Reading a nanobody interface, one mutation at a time

The target is GXP23_05470, a UPF0125 family protein from Gammaproteobacteria. The sequence used here may be a single domain of it: MSDLSNYSSKDATTIHVEVIFALPDEQTVIEVELPGQATVDDAIRQSKIMEKYPEIDLEINKTGIFGKLTKRDTVLHPDDRVEIYRPLIADPKAIRKQRAKIRGKLKDY

The site in question spans several strands and the loops beside them, and it offers a mixture of charged, polar and hydrophobic side chains. The binder is a nanobody of 124 residues, with three binding loops, CDR1 to CDR3, carried on a framework. It starts with this sequence: QVQLVESGGGLVQAGDSLRLACAASGITSSIKDMGWFRQAPGKEREYIARIYTSDGRTYYADSVKGRYTISRDNAKNTAYLQMNSLKPEDTANYYCAAMTTRPDADYGIFHYYWGQGTQVTVSS

Predicted starting complex, target first:
């Protein structure tokens, strides 16, 4: 039975998107394959980018598509790039929350 | 701050080729990628292609894969879009975009700079 190769090449409901975390010196792009109607949140979860960057907290980090701030429940189009933004440096409350999260993850409890 | 100027648009016949250029000026060392989008009348802006400055990786929308090629001249800070086998449905205003990271005071938000667009019209 050789139908499996036809499945993967002919799935018109599958979209390809990219997920990136906005770092000044890093240009890692994580490509993700998702079903149609997938959202920004789905892309972030599927990418596992928060495992690679444990400092990400979606309650603090804004998200967007091609530079436009976008809600996490927004439905994606093929070839969208989902962007996770770092907090603004001039927002001390967000910076303190981010630092506390990083310190908590480093503790052995 | 980055400024983008597109050139190379025009009126061509179906089956023709056309090469667009996007020249970047300003603080070009901040550019992380350059890319192309297009917008036909009455339609949403469509992603076409991008190229990353660090390693030259390229990505293409399925609608143009195999017909369009994006490239970059690092010395001129210029991205090119080679468009082959043009069809009437490729008629659109083509926009160059550059994505940058903010300087140190406000980094972590991507900043997109856009050109004013160059019209490509493909007659049958």
């Amino acid at each position: 039975m050789s139908d499996l190769s036809n499945y993967s090449s002919k799935d018109a409901t599958t979209i390809h998107v990219e997920v990136i975390f906005a770092l000044p010196d890093e240009q890692t792009v994580i490509e993700v394959e998702l079903p149609g109607q997938a959202t920004v949140d789905d892309a972030i979860r599927q990418s596992k980018i928060m495992e690679k960057y444990p400092e990400i907290d979606l309650e603090i980090n804004k998200t967007g598509i091609f530079g436009k701030l976008t809600k996490r429940d927004t439905v994606l189009h093929p070839d969208d790039r989902v962007e996770i933004y770092r907090p603004l440096i001039a927002d001390p409350k967000a910076i303190r929350k981010q630092r506390a999260k990083i310190r908590g993850k480093l503790k052995d409890y | 701050q980055v400024q983008l100027v597109e050139s190379g648009g025009g009126l061509v016949q179906a089956g023709d080729s056309l090469r667009l250029a996007c020249a970047a000026s300003g603080i070009t060392s901040s550019i992380k990628d350059m890319g192309w989008f297009r917008q036909a009348p009455g339609k949403e802006r469509e992603y076409i292609a991008r190229i990353y400055t660090s390693d030259g990786r390229t990505y293409y929308a399925d609608s143009v894969k195999g017909r369009y090629t994006i490239s970059r001249d690092n010395a001129k800070n210029t991205a090119y879009l080679q468009m082959n086998s043009l069809k009437p449905e490729d008629t659109a205003n083509y926009y160059c975009a550059a994505m940058t990271t903010r300087p140190d005071a406000d980094y972590g938000i991507f900043h997109y700079y856009w050109g004013q667009g160059t019209q490509v019209t493909v007659s049958s």

All structures and outcomes here are computer predictions of binding, and none has been measured. Residues are numbered sequentially along each chain, with no antibody numbering scheme. Each variant carries one mutation in the nanobody and is compared with the baseline, the best design up to that point.

What does tyrosine do in place of Ile109, a CDR3 residue that rests against the target's Tyr85 and Leu88? Predicted binding stays about the same, and the baseline keeps its isoleucine. The new ring still lies against Tyr85 but no longer against Leu88. In this setting, one large hydrophobic side chain seems to serve about as well as another.

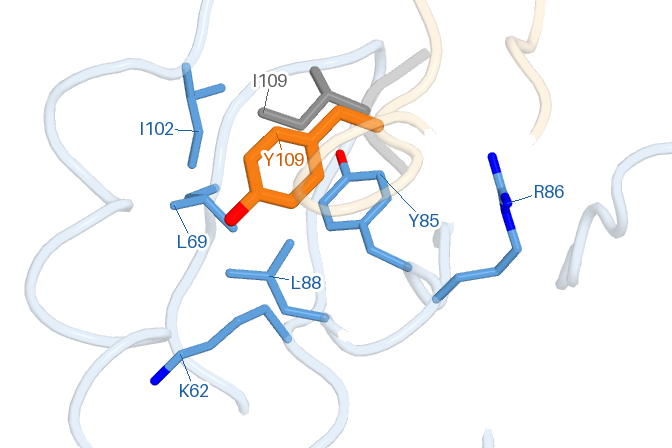
Tyrosine in place of Ile109 near the target's Tyr85 and Leu88, with the old side chain in gray, the new one in orange and target residues in blue. These views use one predicted model apiece and draw its polar contacts as dashes; the discussion ignores those that don't recur across predictions.

Arg50, in CDR2, forms a salt bridge with the target's Glu18 while lying against the target's Arg81, which shares its positive charge. How does aspartate fare in its place? It is predicted to diminish binding greatly, so arginine stays. The variant has no reliable docked structure from which to read contacts. A plausible explanation is that aspartate gives up arginine's long, hydrogen-bonding side chain and also brings a negative charge toward Glu18.

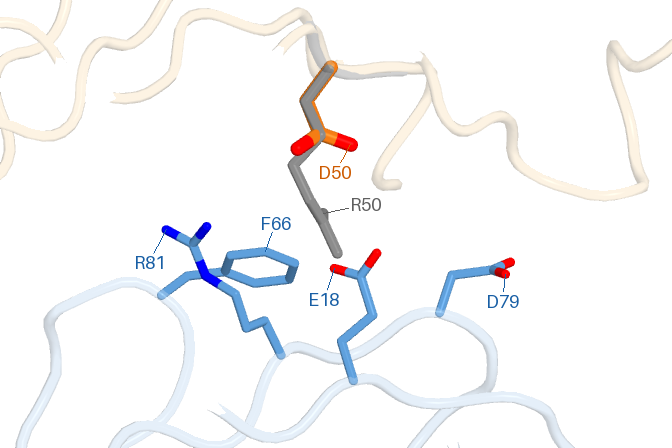
Aspartate in place of Arg50, overlaid on the baseline's pose, with the target's Glu18, Asp79 and Arg81.

And histidine in place of Asp33, the CDR1 residue that makes a salt bridge with the target's Arg81? A large loss of binding is predicted, and the mutation is dropped. Again the complex cannot be placed with confidence. Histidine is bulkier and mostly uncharged, so it probably cannot reproduce the pairing of a short acid with that arginine.

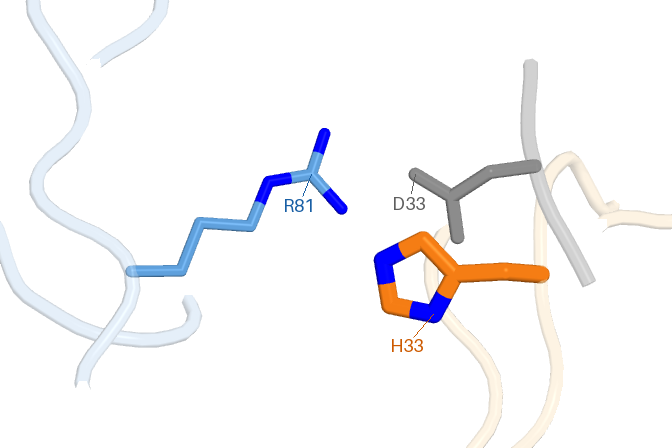
Histidine in place of Asp33, with the target's Arg81.

In CDR3, Tyr112 sits against the target's Phe66, Gly67 and Glu83, and hydrogen bonds to Arg81 and Glu83. What follows from glutamate in its place? The change is predicted to diminish binding and is left behind. With no dependable pose, the reason can only be inferred: glutamate lacks the ring that covers Phe66 and Gly67, and any attraction to Arg81 may be offset by repulsion from Glu83.

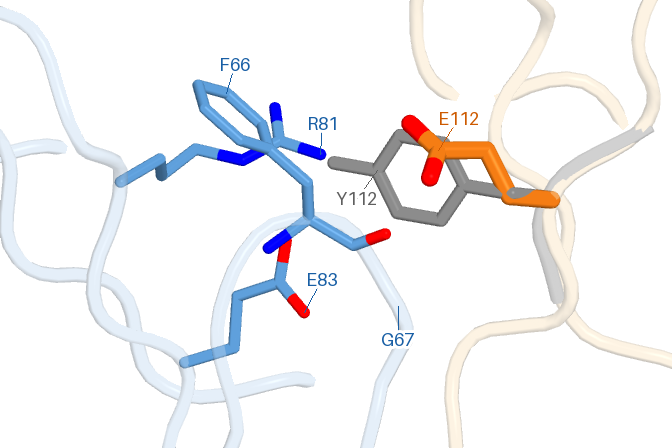
Glutamate in place of Tyr112, with the target's Phe66, Gly67, Arg81 and Glu83.

What about proline in place of Arg50, the partner of the target's Glu18? This variant is predicted to diminish binding, and the baseline stands. Its position on the target is uncertain. Proline cannot form the salt bridge and may strain the nanobody's backbone, though its smaller penalty than aspartate's would fit with its adding no opposing charge.

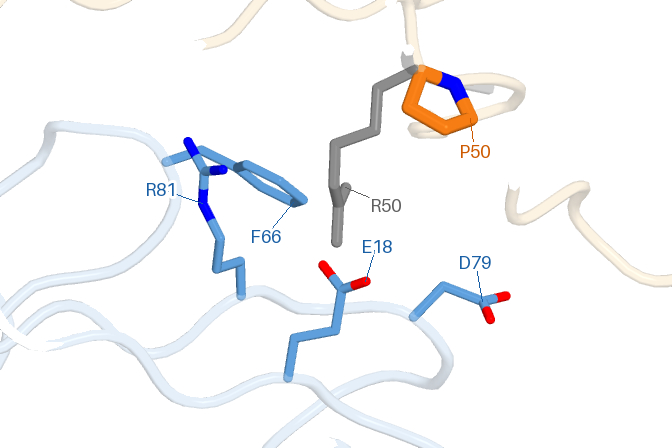
Proline in place of Arg50, overlaid on the baseline's pose, with the target's Glu18, Phe66 and Arg81.

How does leucine do in place of Tyr112, whose ring and hydroxyl meet the target around Phe66 and Arg81? Predicted binding falls, and tyrosine is retained. No trustworthy pose emerges here either. Since neither an acid nor a plain hydrophobic group substitutes, the position probably needs what tyrosine combines, a flat ring for packing and a polar tip for hydrogen bonding.

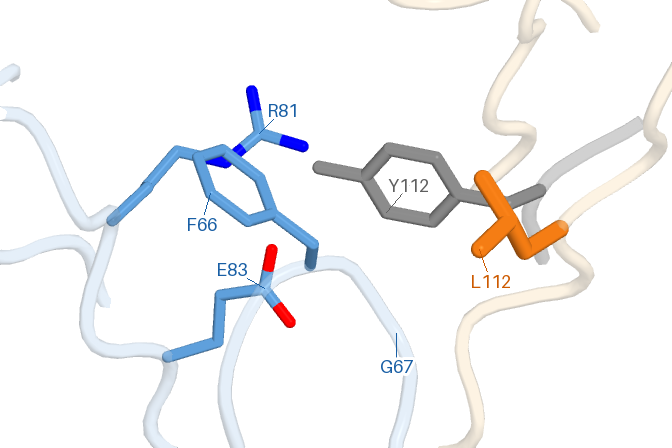
Leucine in place of Tyr112, with the target's Phe66, Gly67, Arg81 and Glu83.

Thr101, in CDR3, has no consistent contact with the target. What happens with isoleucine in its place? The mutation is predicted to boost binding, and this variant becomes the baseline. Ile101 only grazes the target's Ala22, while elsewhere the nanobody's Tyr107 comes to rest on the target's Pro87. So light a touch hardly explains the gain. Isoleucine may suit the hydrophobic target loop of Ala22, Leu23 and Pro24, or it may help CDR3 settle.

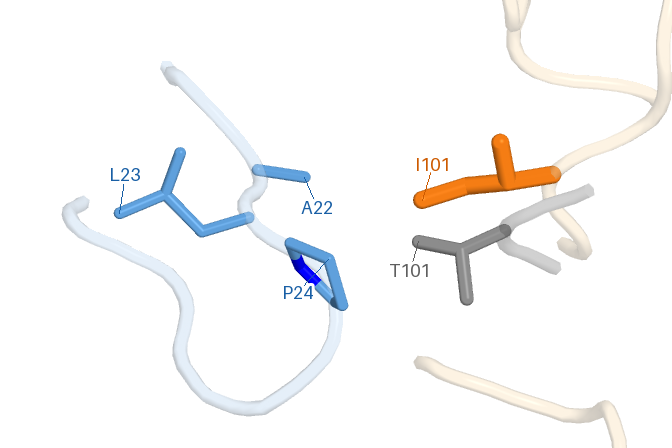
Isoleucine in place of Thr101, with the target's Ala22, Leu23 and Pro24.

What is the effect of aspartate in place of Tyr59? This CDR2 tyrosine lies against the target's Glu18, Glu31 and Asp79, and hydrogen bonds to Asp79 and the backbone of His16. The swap is predicted to diminish binding and is not kept. Asp59 loses those interactions and puts a negative charge near the same acidic residues. Small shifts in CDR3 packing accompany it, but the likely causes are the missing tyrosine contacts and the added repulsion.

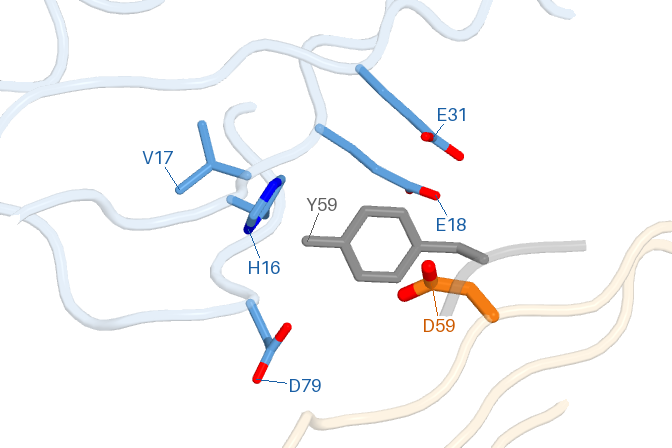
Aspartate in place of Tyr59, with the target's His16, Glu18, Glu31 and Asp79.

Its neighbour in CDR2, Thr58, just brushes the target's Glu31. What does valine do in its place? The prediction is essentially unchanged, so threonine remains. Val58 brushes Glu31 in the same way, and the nanobody's Ile101 sits more firmly on the target's Ala22. Threonine and valine have nearly the same shape, and the hydroxyl that distinguishes them appears to matter little at this fringe of the interface.

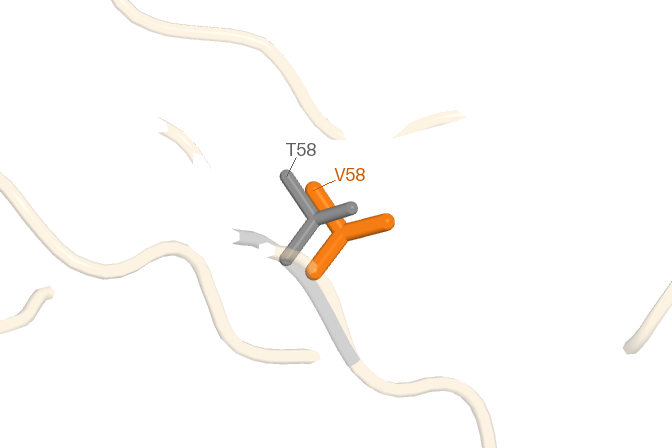
Valine in place of Thr58, with no target residue near enough to be drawn.

Tyr52, also in CDR2, hydrogen bonds to the target's Glu18 and Arg81 and leans on Val29. How does phenylalanine compare in its place? It is predicted to diminish binding, and the baseline is unchanged. Phe52 lies against the target's Gln27 instead, and the nanobody's Tyr59 loses its hydrogen bonds and its packing on Glu18. Only a hydroxyl has been removed, which suggests that this group helps hold the surrounding part of CDR2 in position.

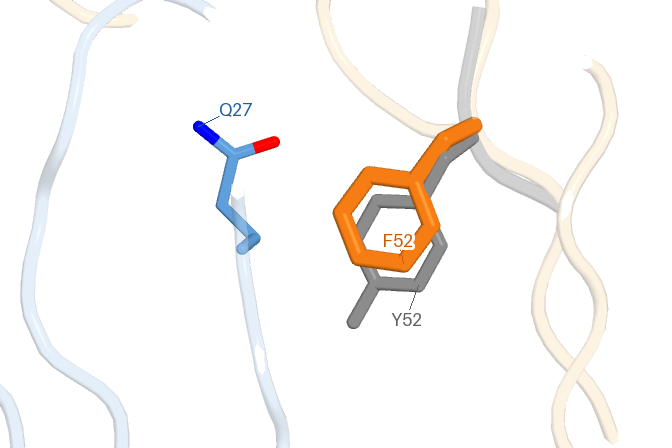
Phenylalanine in place of Tyr52, with the baseline overlaid on the variant's pose and the target's Gln27 drawn.

What comes of methionine in place of Tyr59, which spans the target's His16, Glu18, Glu31 and Asp79? Weaker binding is predicted, and tyrosine stays. Met59 keeps only the packing on Glu18, and contacts gained by the nanobody's Lys32, Tyr52 and Ile101 do not make up the difference. Methionine is neutral, so repulsion is unlikely to be the whole story of aspartate at this position. The ring and its hydrogen bonds seem valuable in themselves.

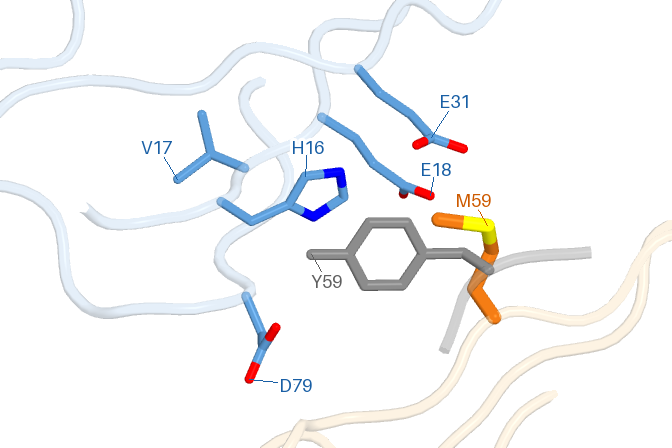
Methionine in place of Tyr59, with the target's His16, Glu18, Glu31 and Asp79.

In the current baseline, Lys32 of CDR1 makes only glancing contact with the target's Pro24 and Gln27. What does tyrosine do in its place? It is predicted to boost binding and joins Ile101 in a new baseline. Tyr32 packs against the target's Ile20 and Gln27, hydrogen bonds to the backbone of Glu26, and bonds through its own backbone to Gln27. The nanobody's Tyr52 and Ser54 now engage Gln27 too. A rigid ring probably fills this space better than a flexible lysine, drawing CDR1 and CDR2 around the same target loop.

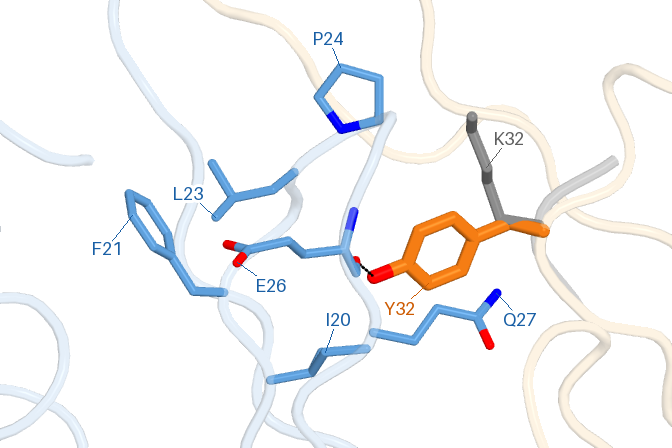
Tyrosine in place of Lys32, with the target's Ile20, Pro24, Glu26 and Gln27.

How does glutamate behave in place of Asp33, the salt-bridge partner of the target's Arg81? The mutation is predicted to diminish binding sharply and is discarded. Glu33 still forms the bridge, and the nanobody's Tyr32 even gains a hydrogen bond to the backbone of the target's Leu23. However, the framework's Phe37 comes away from the target's Phe66, and Ile101 comes away from Leu23. The extra carbon may push the partners out of register, although the contacts only partly account for so large a loss.

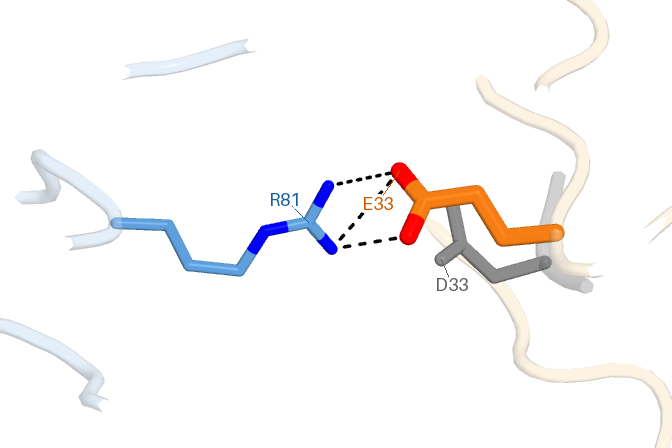
Glutamate in place of Asp33, with the target's Arg81.

Tyr52 now rests on the target's Gln27 and Val29 while bonding to Glu18 and Arg81. What about methionine in its place? Predicted binding drops, and the tyrosine is kept. Met52 preserves the packing but not the hydrogen bonds. The framework's Tyr47 picks up the target's Glu18 and Asp79, while the nanobody's Arg50 and Arg57 lose bonds to the target backbone. As with phenylalanine, the absent hydroxyl seems to unsettle the neighbours.

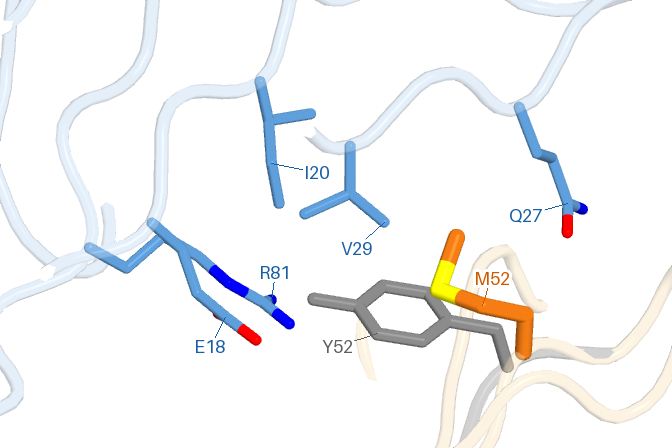
Methionine in place of Tyr52, with the target's Glu18, Gln27, Val29 and Arg81.

What happens with lysine in place of Asp33, opposite the target's Arg81? A steep fall in binding is predicted, so aspartate remains. The variant finds no convincing pose. A long positive side chain would presumably turn the salt bridge into repulsion. Taken with histidine and glutamate, this suggests that both charge and length are tightly constrained here.

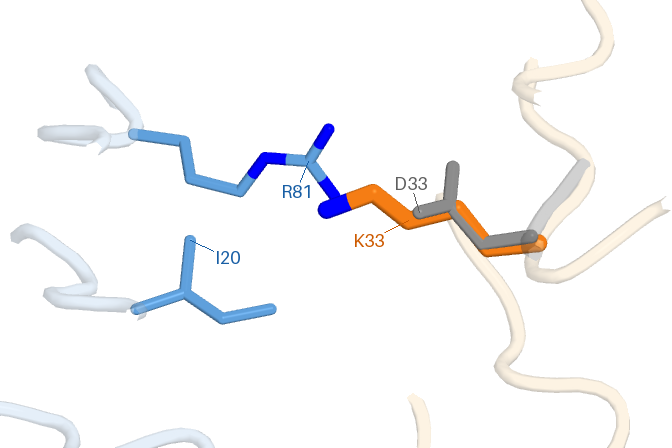
Lysine in place of Asp33, overlaid on the baseline's pose, with the target's Ile20 and Arg81.

How does leucine fare in place of Tyr32, which engages the target's Ile20, Glu26 and Gln27? It is predicted to diminish binding and is not adopted. Leu32 makes only faint contact with the target's Ala22 and Gln27. The nanobody's Ser54 loses packing and a backbone bond at Gln27, and Ile101 leaves the target's Leu23. Hydrophobicity alone appears insufficient, and the size and shape of tyrosine, perhaps with its hydroxyl, probably matter.

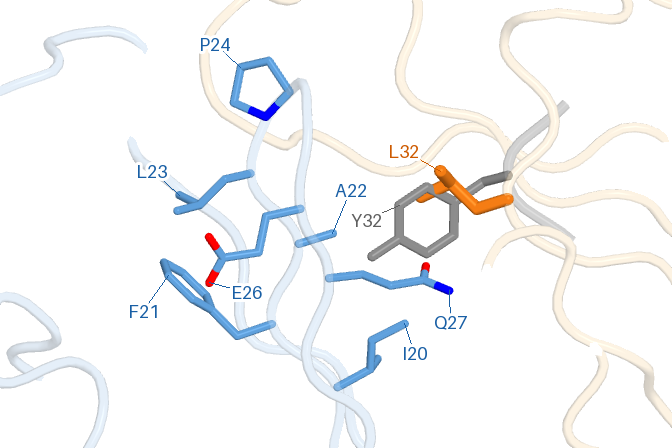
Leucine in place of Tyr32, with the target's Ile20, Ala22, Glu26 and Gln27.

Tyr107, in CDR3, lies across the target's Asn61, Lys62, Tyr85, Arg86 and Pro87, and hydrogen bonds to the backbone of Ile60. What does tryptophan do in its place? Predicted binding holds about level, and the baseline keeps tyrosine. Trp107 covers the same residues and trades the hydrogen bond for packing on Ile60. The two effects may roughly cancel on a surface with room for either ring.

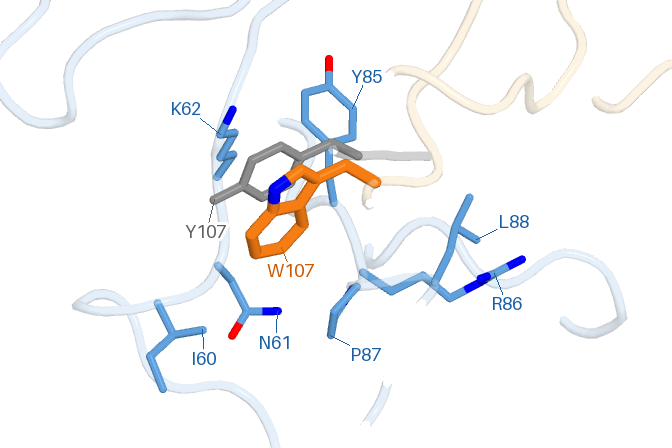
Tryptophan in place of Tyr107, with the target's Ile60, Asn61, Lys62, Tyr85, Arg86 and Pro87.

Arg50 now pairs with the target's Glu18 and bonds to the backbone of Asp79, still close to Arg81. What is the result of lysine in its place? This is predicted to diminish binding severely, and arginine stays. No reliable pose is available to show why. Since the charge is preserved, the likely requirement is arginine's longer reach and its flat guanidinium group, which can donate hydrogen bonds in several directions. Why lysine costs more than proline did on an earlier baseline remains unexplained.

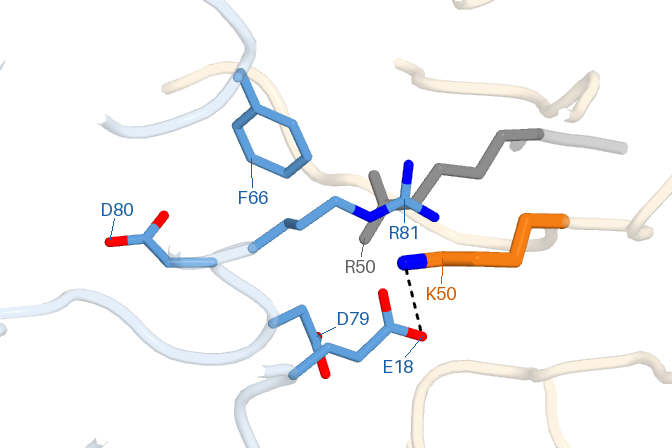
Lysine in place of Arg50, with the target's Glu18, Asp79 and Arg81.

With Tyr32 and Ile101 present, Ile109 rests on the target's Tyr85 alone. What does tyrosine in its place do in this setting? It is predicted to boost binding and is carried forward. Tyr109 lies against the target's Leu88, and the nanobody's Arg50, Ile101 and Phe110 gain packing on the target's Phe66, Pro24 and Gly67, respectively. In exchange, its Tyr32, Asp106 and Tyr107 lose hydrogen bonds to the target backbone. The gain may come from a broader reseating of the nanobody. The same mutation made no clear difference in the starting design, so its value seems to depend on context.

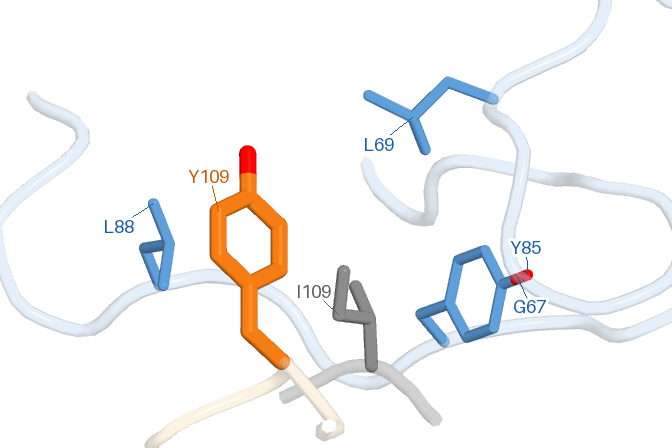
Tyrosine in place of Ile109, with the target's Gly67, Leu69, Tyr85 and Leu88.

That variant is the best overall, carrying tyrosine in place of Lys32, isoleucine in place of Thr101 and tyrosine in place of Ile109. It is predicted to bind far better than the starting design, though its modelled interface is only moderately confident. Its sequence is: QVQLVESGGGLVQAGDSLRLACAASGITSSIYDMGWFRQAPGKEREYIARIYTSDGRTYYADSVKGRYTISRDNAKNTAYLQMNSLKPEDTANYYCAAMTIRPDADYGYFHYYWGQGTQVTVSS

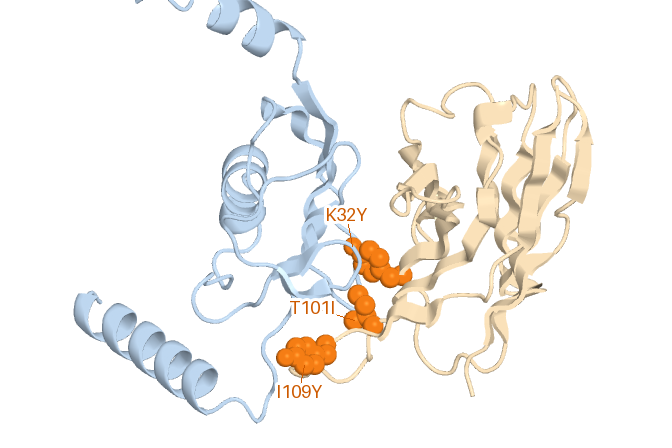
The whole final complex, with the target in pale blue, the nanobody in pale orange and the side chains that differ from the start as orange spheres.

What, then, does this target want from a binder? The predictions favor a precise polar core around the target's Glu18 and Arg81. On the nanobody, that means aspartate at 33, arginine at 50, and tyrosines at 52, 59 and 112, whose rings pack while their hydroxyls form hydrogen bonds. Around this core, they favor tyrosine at 32 against the target's Ile20 and Gln27, isoleucine at 101 against the loop from Ala22 to Pro24, and, with those in place, tyrosine at 109 against Leu88. Position 58 tolerates valine, and 107 tolerates tryptophan.

The predictions argue against adding acids near the target's Glu18, Glu31, Asp79 or Glu83, against a positive charge at nanobody position 33, and against exchanging the core tyrosines for side chains without the hydroxyl-bearing ring. Even glutamate for aspartate at 33, or lysine for arginine at 50, is strongly disfavored. The predicted gains come from placing bulkier hydrophobic or aromatic side chains at lightly engaged positions while leaving the core intact.